How does a small helical binder hold on to a surface made largely of methionine, phenylalanine, isoleucine and alanine? This site on a NIPSNAP domain-containing protein from Actinomycetes sets such greasy side chains beside strands and loops that offer hydrogen bonds, posing a problem of both shape and polarity.

Target sequence: MYQLRFYTLRTAEALQDYATVHWPRHIPSLRAFGVTTHGIWTDHDADTHRLVALIAYPDGADPGEVTAAYMASPEFAADMRGFDIGNIVDVEEVLLDPAALSPLS

Starting binder, 64 residues: MKTAREKVRELMKIYGILIEVFKDYIEEKAEENGIEDFEDVDSLSDEEVEIFKKILEEFLKKAQ

Structure prediction before any mutation:
């Protein structure tokens, strides 16, 4: 099962910092929890201050349970250390099932 | 069915490490709402508990 995650940051500077420093810390930690990161992008419209991430959960896993376990872990706390969470304006998420011929399945 | 107080205790137990990392942020949000000591959940009024529950839930959403 795949998930798109949308993050709106307070400023363009906060977006660049999140995209290049803080969000990438999650990549190896998520992999240790069985979650694959397929990409991290910034919105081409710079005025949006938006980051988009695409991740995939392990087959048969409950995304909510995996996310809660990671967020409760020392690994997540270490990944979040030093981040100014006040820079996050909004977080949205969409769970996705691949279409039959989707190249990413 | 869980009360707001039970939910707050649960969230603080499950996410204790993360809450400690962002303690200054959470304290700031609590103080903005007139809550000065959230560590003793039993000392909070029913109104304060409802507010603090929302603070924690919004924090956890942002941290995702």
């Amino acid at each position: 099962m795949y998930q798109l995650r949308f993050y709106t940051l307070r400023t363009a500077e906060a977006l660049q910092d999140y995209a290049t420093v803080h969000w990438p810390r999650h990549i190896p930690s998520l992999r240790a929890f069985g979650v694959t990161t397929h990409g991290i992008w910034t919105d081409h419209d710079a005025d949006t201050h938006r980051l988009v991430a695409l991740i995939a959960y392990p087959d048969g896993a409950d995304p909510g349970e995996v996310t809660a376990a990671y967020m409760a872990s020392p690994e997540f706390a270490a990944d979040m250390r030093g981040f100014d969470i006040g820079n996050i304006v909004d977080v949205e998420e969409v769970l996705l099932d691949p279409a039959a011929l989707s190249p990413l399945s | 069915m869980k009360t707001a107080r039970e939910k707050v205790r649960e969230l603080m137990k499950i996410y204790g490490i993360l809450i400690e990392v962002f303690k200054d942020y959470i304290e700031e949000k609590a103080e903005e709402n007139g809550i000065e000591d959230f560590e003793d959940v039993d000392s909070l009024s029913d109104e304060e508990v409802e507010i603090f529950k929302k603070i924690l839930e919004e924090f956890l959403k942002k941290a995702q």

All structures and outcomes here are computed, and experiments might show something different. Each step mutates the running best, initially the starting binder, and is judged against it.

## Step 1: L18M + F59D

Binder L18 rests on target F76 and M80, and binder F59 on target I85. Can methionine and aspartate stand in?

Result: A large predicted loss. No reliable binding pose emerges. Placing a charge against isoleucine is plausibly costly, but either mutation could be responsible.

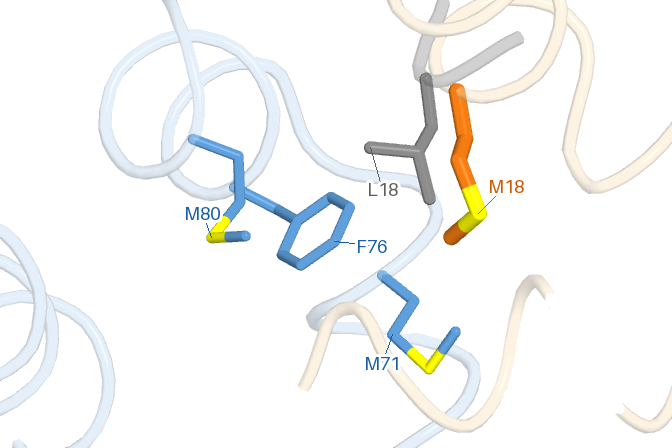
L18M near target M71, F76 and M80, with the old side chain gray, the new orange and target residues blue. Each close-up shows one of several predicted models, with close polar atoms joined by dashes; a bond that most other predictions lack is treated as absent in the text.

## Step 2: I14Q + F52I

Binder I14 grazes target A72, while F52 makes no lasting contact. What happens when both change?

Result: The pair outperforms in silico and is carried forward. Q14 brushes target A68 and A72; binder Q64 gains target T67, and V21 loses target A77. Glutamine may suit an exposed edge, though neither mutation is isolated.

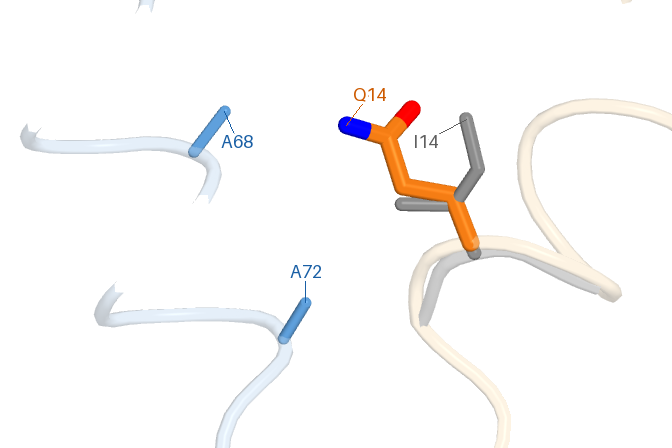
I14Q beside target A68 and A72.

## Step 3: A63M

Binder A63 sits against target F76. What does a longer side chain do here?

Result: Computed binding goes down. M63 reaches target F76, M80 and I85, but binder L18, F22 and Q64 lose target M80, I85 and T67, respectively. Methionine seems to crowd its neighbours.

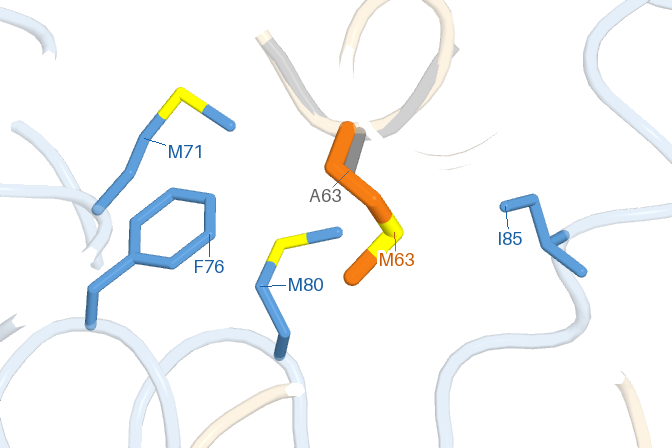
A63M among target M71, F76, M80 and I85.

## Step 4: Y25S

Binder Y25 leans on target I85. Will serine, with a hydroxyl but no ring, serve?

Result: Predicted affinity is far lower, and the binder finds no convincing placement. The ring probably supplies nonpolar cover that serine cannot.

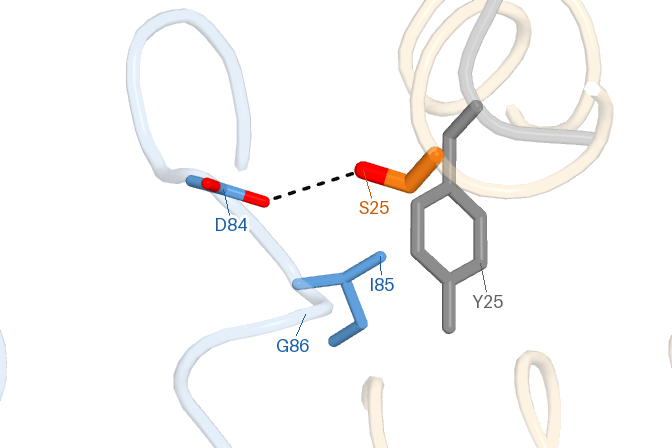
Y25S near target D84, I85 and G86.

## Step 5: L18R

How does arginine fare where binder L18 meets target F76 and M80?

Result: It is predicted to weaken binding greatly. No dependable complex forms in the model, probably because this oily patch cannot compensate a buried charge.

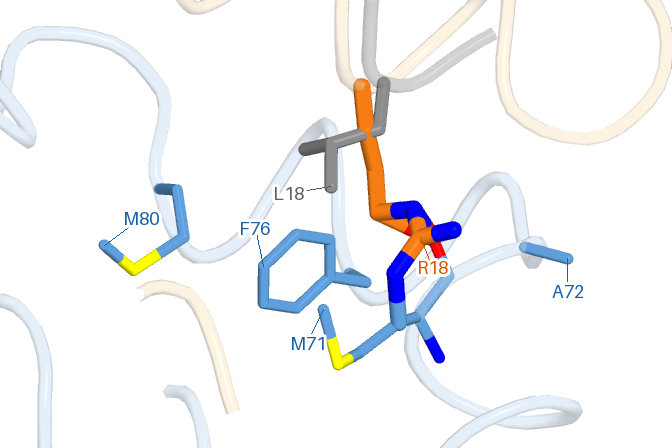
L18R with target M71, A72, F76 and M80.

## Step 6: F22W + K61M

Binder F22 contacts target M80 and I85, and K61 skims target D90 and V91. What follows from enlarging the ring and removing the charge?

Result: Computed binding drops sharply. W22 keeps both contacts and hydrogen-bonds to the backbone of target F83, while M61 grazes only V91. Binder Y25 gains target G86, but L18 loses target M80. Tryptophan may disturb the packing, or the lysine may matter.

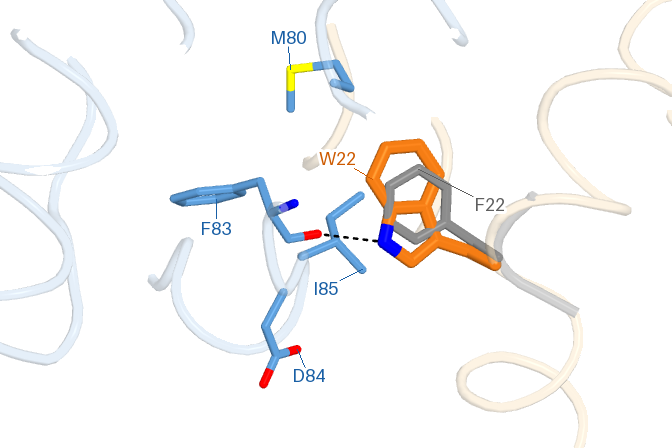
F22W beside target M80, F83, D84 and I85.

## Step 7: I17L

Binder I17 lies against target P74. Does moving a methyl branch matter?

Result: A predicted gain, and I17L joins the running best. L17 keeps P74, while binder V21 and F22 regain target A77 and F83, respectively, and A63 eases off target F76. Leucine, which favours helices, may seat the first helix better.

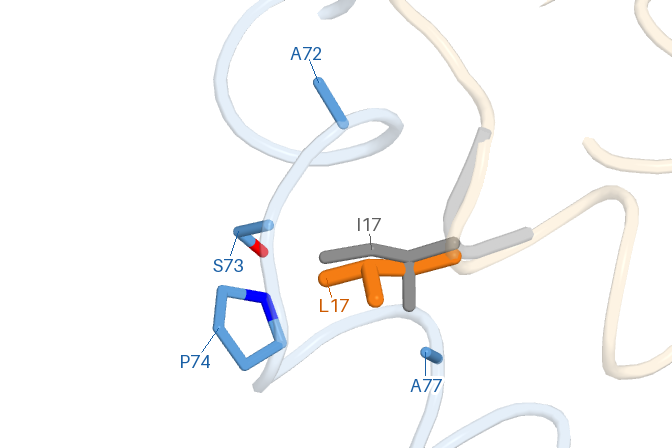
I17L near target A72, S73, P74 and A77.

## Step 8: Q14F + A63F

Binder Q14 brushes target A68 and A72; A63 now lightly touches target M71, F76, M80 and I85. What do two rings bring?

Result: The design underperforms badly in silico. Both rings press on those same partners, and the F63 backbone hydrogen-bonds to target R5. Yet binder L18, F22 and V21 lose target M80, F83 and R81, respectively. This resembles the apparent crowding in step 3, although Q14F may contribute.

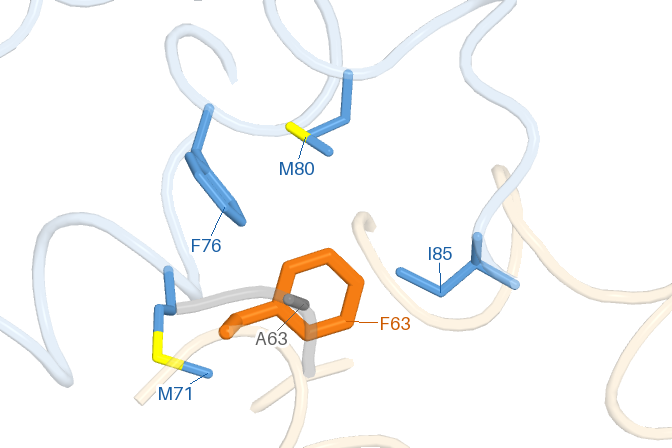
A63F among target M71, F76, M80 and I85.

## Step 9: E27Q + K53L

Neither binder E27 nor K53 touches the target consistently. Does replacing their charges make a difference?

Result: Predicted affinity is higher, so both mutations are kept. Q27 and L53 also stay off the target, leaving the gain unexplained by contacts.

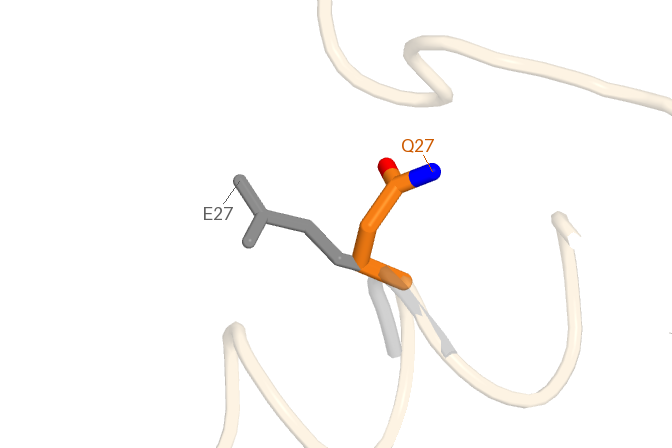
E27Q, with no target residue near enough to draw.

## Step 10: L17W + L60Y

Binder L17 meets target P74, and L60 meets target M71. How do aromatics compare?

Result: A predicted loss. W17 and Y60 keep the same partners and add none. One or both may fit less comfortably than leucine, but the contacts do not settle it.

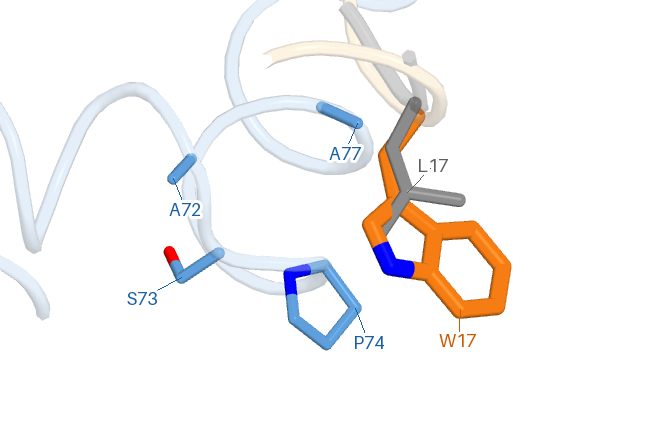
L17W beside target A72, S73, P74 and A77.

## Step 11: F22M

Binder F22 spans target M80, F83 and I85. Can a flexible chain replace the ring?

Result: Computed binding is about level, and the running best keeps F22. M22 retains only target M80, suggesting that nonpolar contact there may be enough.

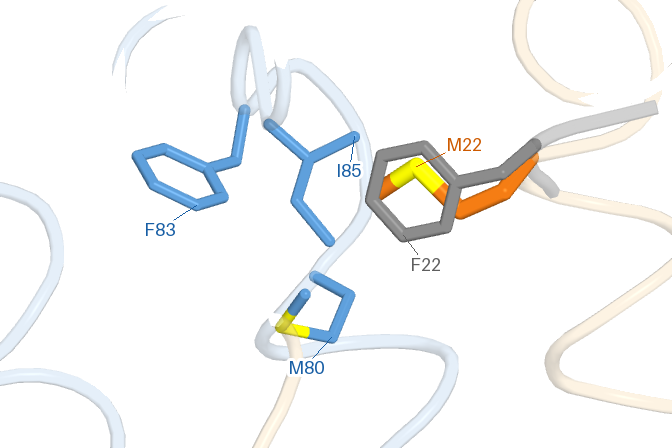
F22M with target M80, F83 and I85.

## Step 12: L18F

Suppose binder L18, against target F76 and M80, stays hydrophobic but becomes aromatic. What then?

Result: Predicted affinity is much lower. F18 keeps target F76 but trades M80 for M71. Binder V21 gains target M80 and Y25 gains target D84, while F22 loses target F83 and K62 loses its hydrogen bond to target I88. The rigid ring apparently shifts the wider interface.

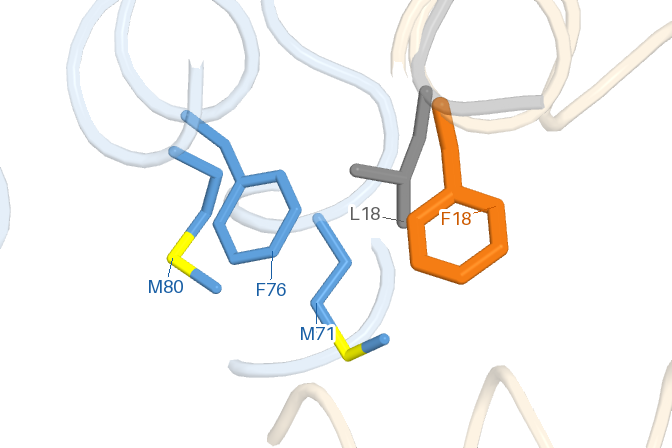
L18F near target M71, F76 and M80.

## Step 13: L17F + F22Y

Binder L17 touches target P74, and F22 touches target M80, F83 and I85. What comes of adding a ring to one and a hydroxyl to the other?

Result: A tie in silico, so neither is adopted. F17 keeps P74; Y22 contacts target M80 and I85 and hydrogen-bonds to the backbones of M80 and F83. Those bonds may merely repay the cost of displacing water, or the mutations may offset each other.

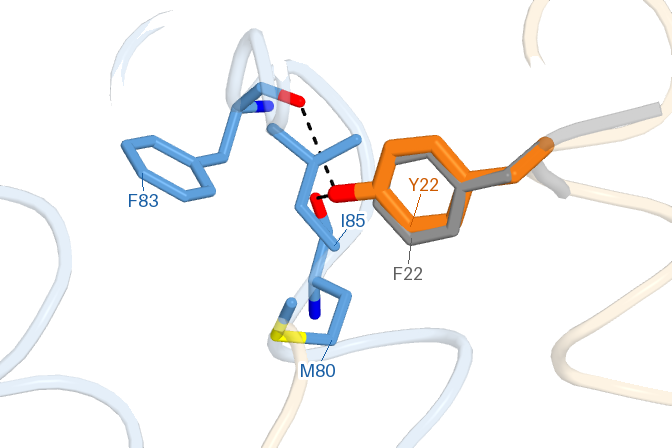
F22Y beside target M80, F83 and I85.

## Step 14: Q14K

Binder Q14 just reaches target A68 and A72. How is a positive charge received?

Result: Predicted affinity is essentially unchanged, and Q14 stays. K14 makes the same glancing contacts, probably leaving its charge in water.

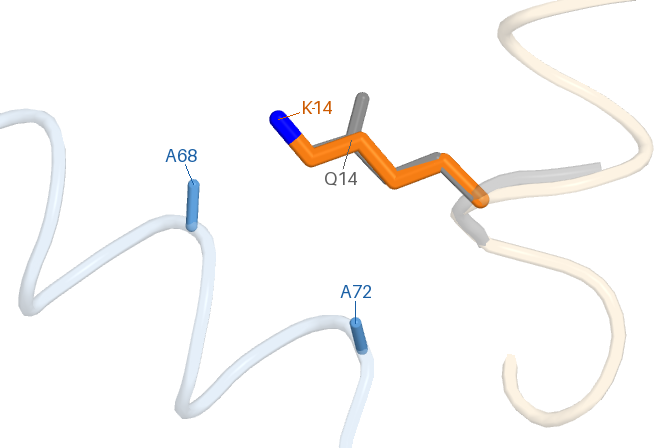
Q14K near target A68 and A72.

## Step 15: R9K + K62L

Binder R9 has no regular partner, whereas K62 lies along target I85 and I88 and hydrogen-bonds to the latter's backbone. What does replacing both do?

Result: Computed binding holds roughly steady, and the running best stands. L62 contacts target I85, I88 and D90 without that bond, while binder K61 forms a salt bridge with target D90, perhaps compensating.

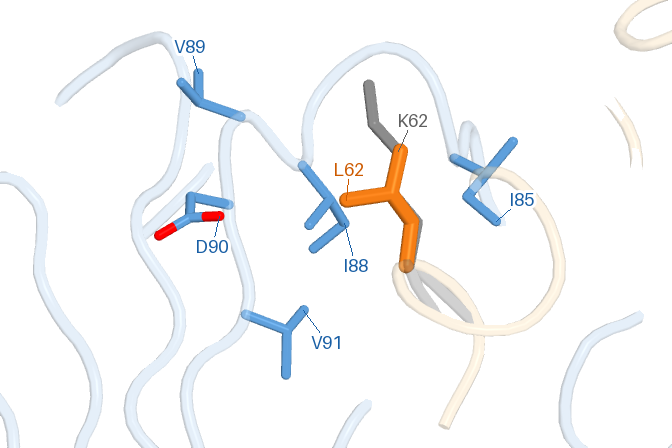
K62L with target I85, I88, V89, D90 and V91.

## Step 16: L17A + F59Y

Binder L17 covers target P74, and F59 covers target I85. What if the first shrinks and the second gains a hydroxyl?

Result: The pair is predicted to weaken binding substantially. A17 only grazes target A77, Y59 keeps I85, and binder F22 loses target F83. Uncovering the proline is a plausible cause, though the hydroxyl could also cost something.

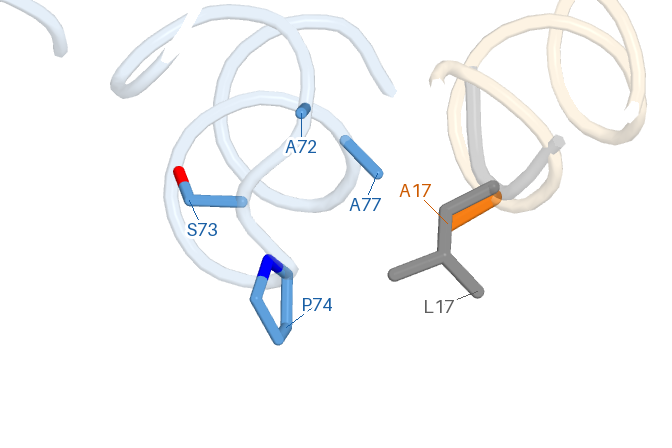
L17A near target A72, S73, P74 and A77.

## Step 17: Y15V + A63M

Binder Y15 rests on target M71 and A72, and A63 is again against target F76. Can bulk be moved from one helix to the other?

Result: A large predicted loss, with no trustworthy pose. A63M alone cost less in an earlier design, so removing the tyrosine ring probably adds damage.

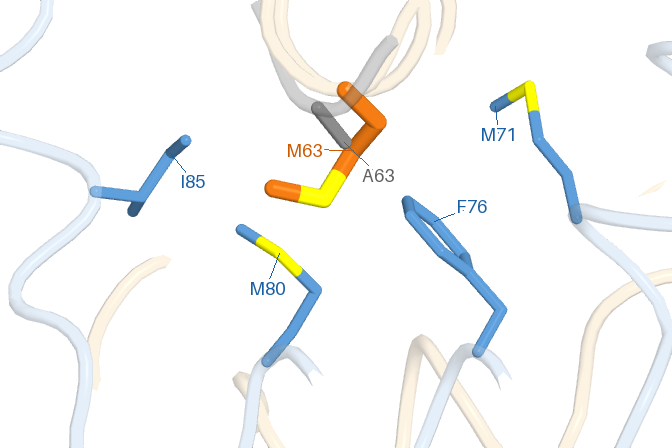
A63M beside target M71, F76, M80 and I85.

## What the target wants

The overall best comes from step 9. It carries I14Q + I17L + E27Q + F52I + K53L and far outperforms the start in silico, with a confidently modelled interface.

Final sequence: MKTAREKVRELMKQYGLLIEVFKDYIQEKAEENGIEDFEDVDSLSDEEVEIILKILEEFLKKAQ

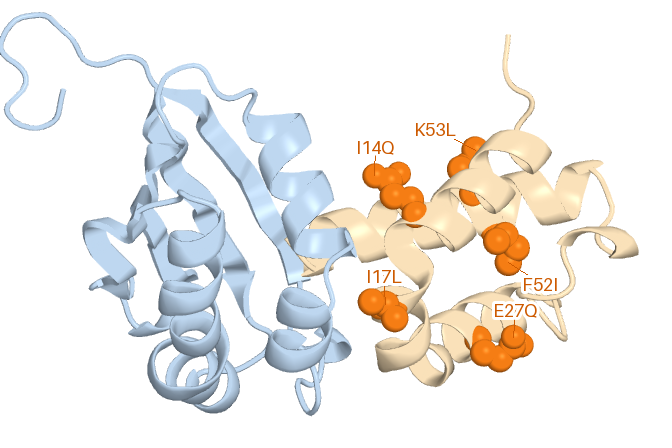
The final complex, with the target pale blue, the binder pale orange and mutated side chains as orange spheres.

The predictions favour a closely fitted hydrophobic face. On the binder's first helix, Y15 covers target M71 and A72, L17 covers P74, and L18 covers F76 and M80. Leucine is preferred at 18 over both arginine and phenylalanine, and at 17 over isoleucine. A ring appears valuable at 25, against target I85, and probably at 15. Position 22 accepts phenylalanine or methionine, and tyrosine alongside L17F.

On the second helix, the predictions favour nonpolar F59 and L60 against target I85 and M71, though neither is varied alone, and a small alanine at 63. Binder K61, K62 and Q64 add modelled hydrogen bonds, with the one from K62 apparently replaceable. Peripheral position 14 accommodates glutamine or lysine.

The predictions discourage charge in the greasy centre, trimming the side chains that cover it, and extra bulk at 18 or 63. A mutation that gains contacts of its own can still lower predicted affinity, so check what its neighbours lose.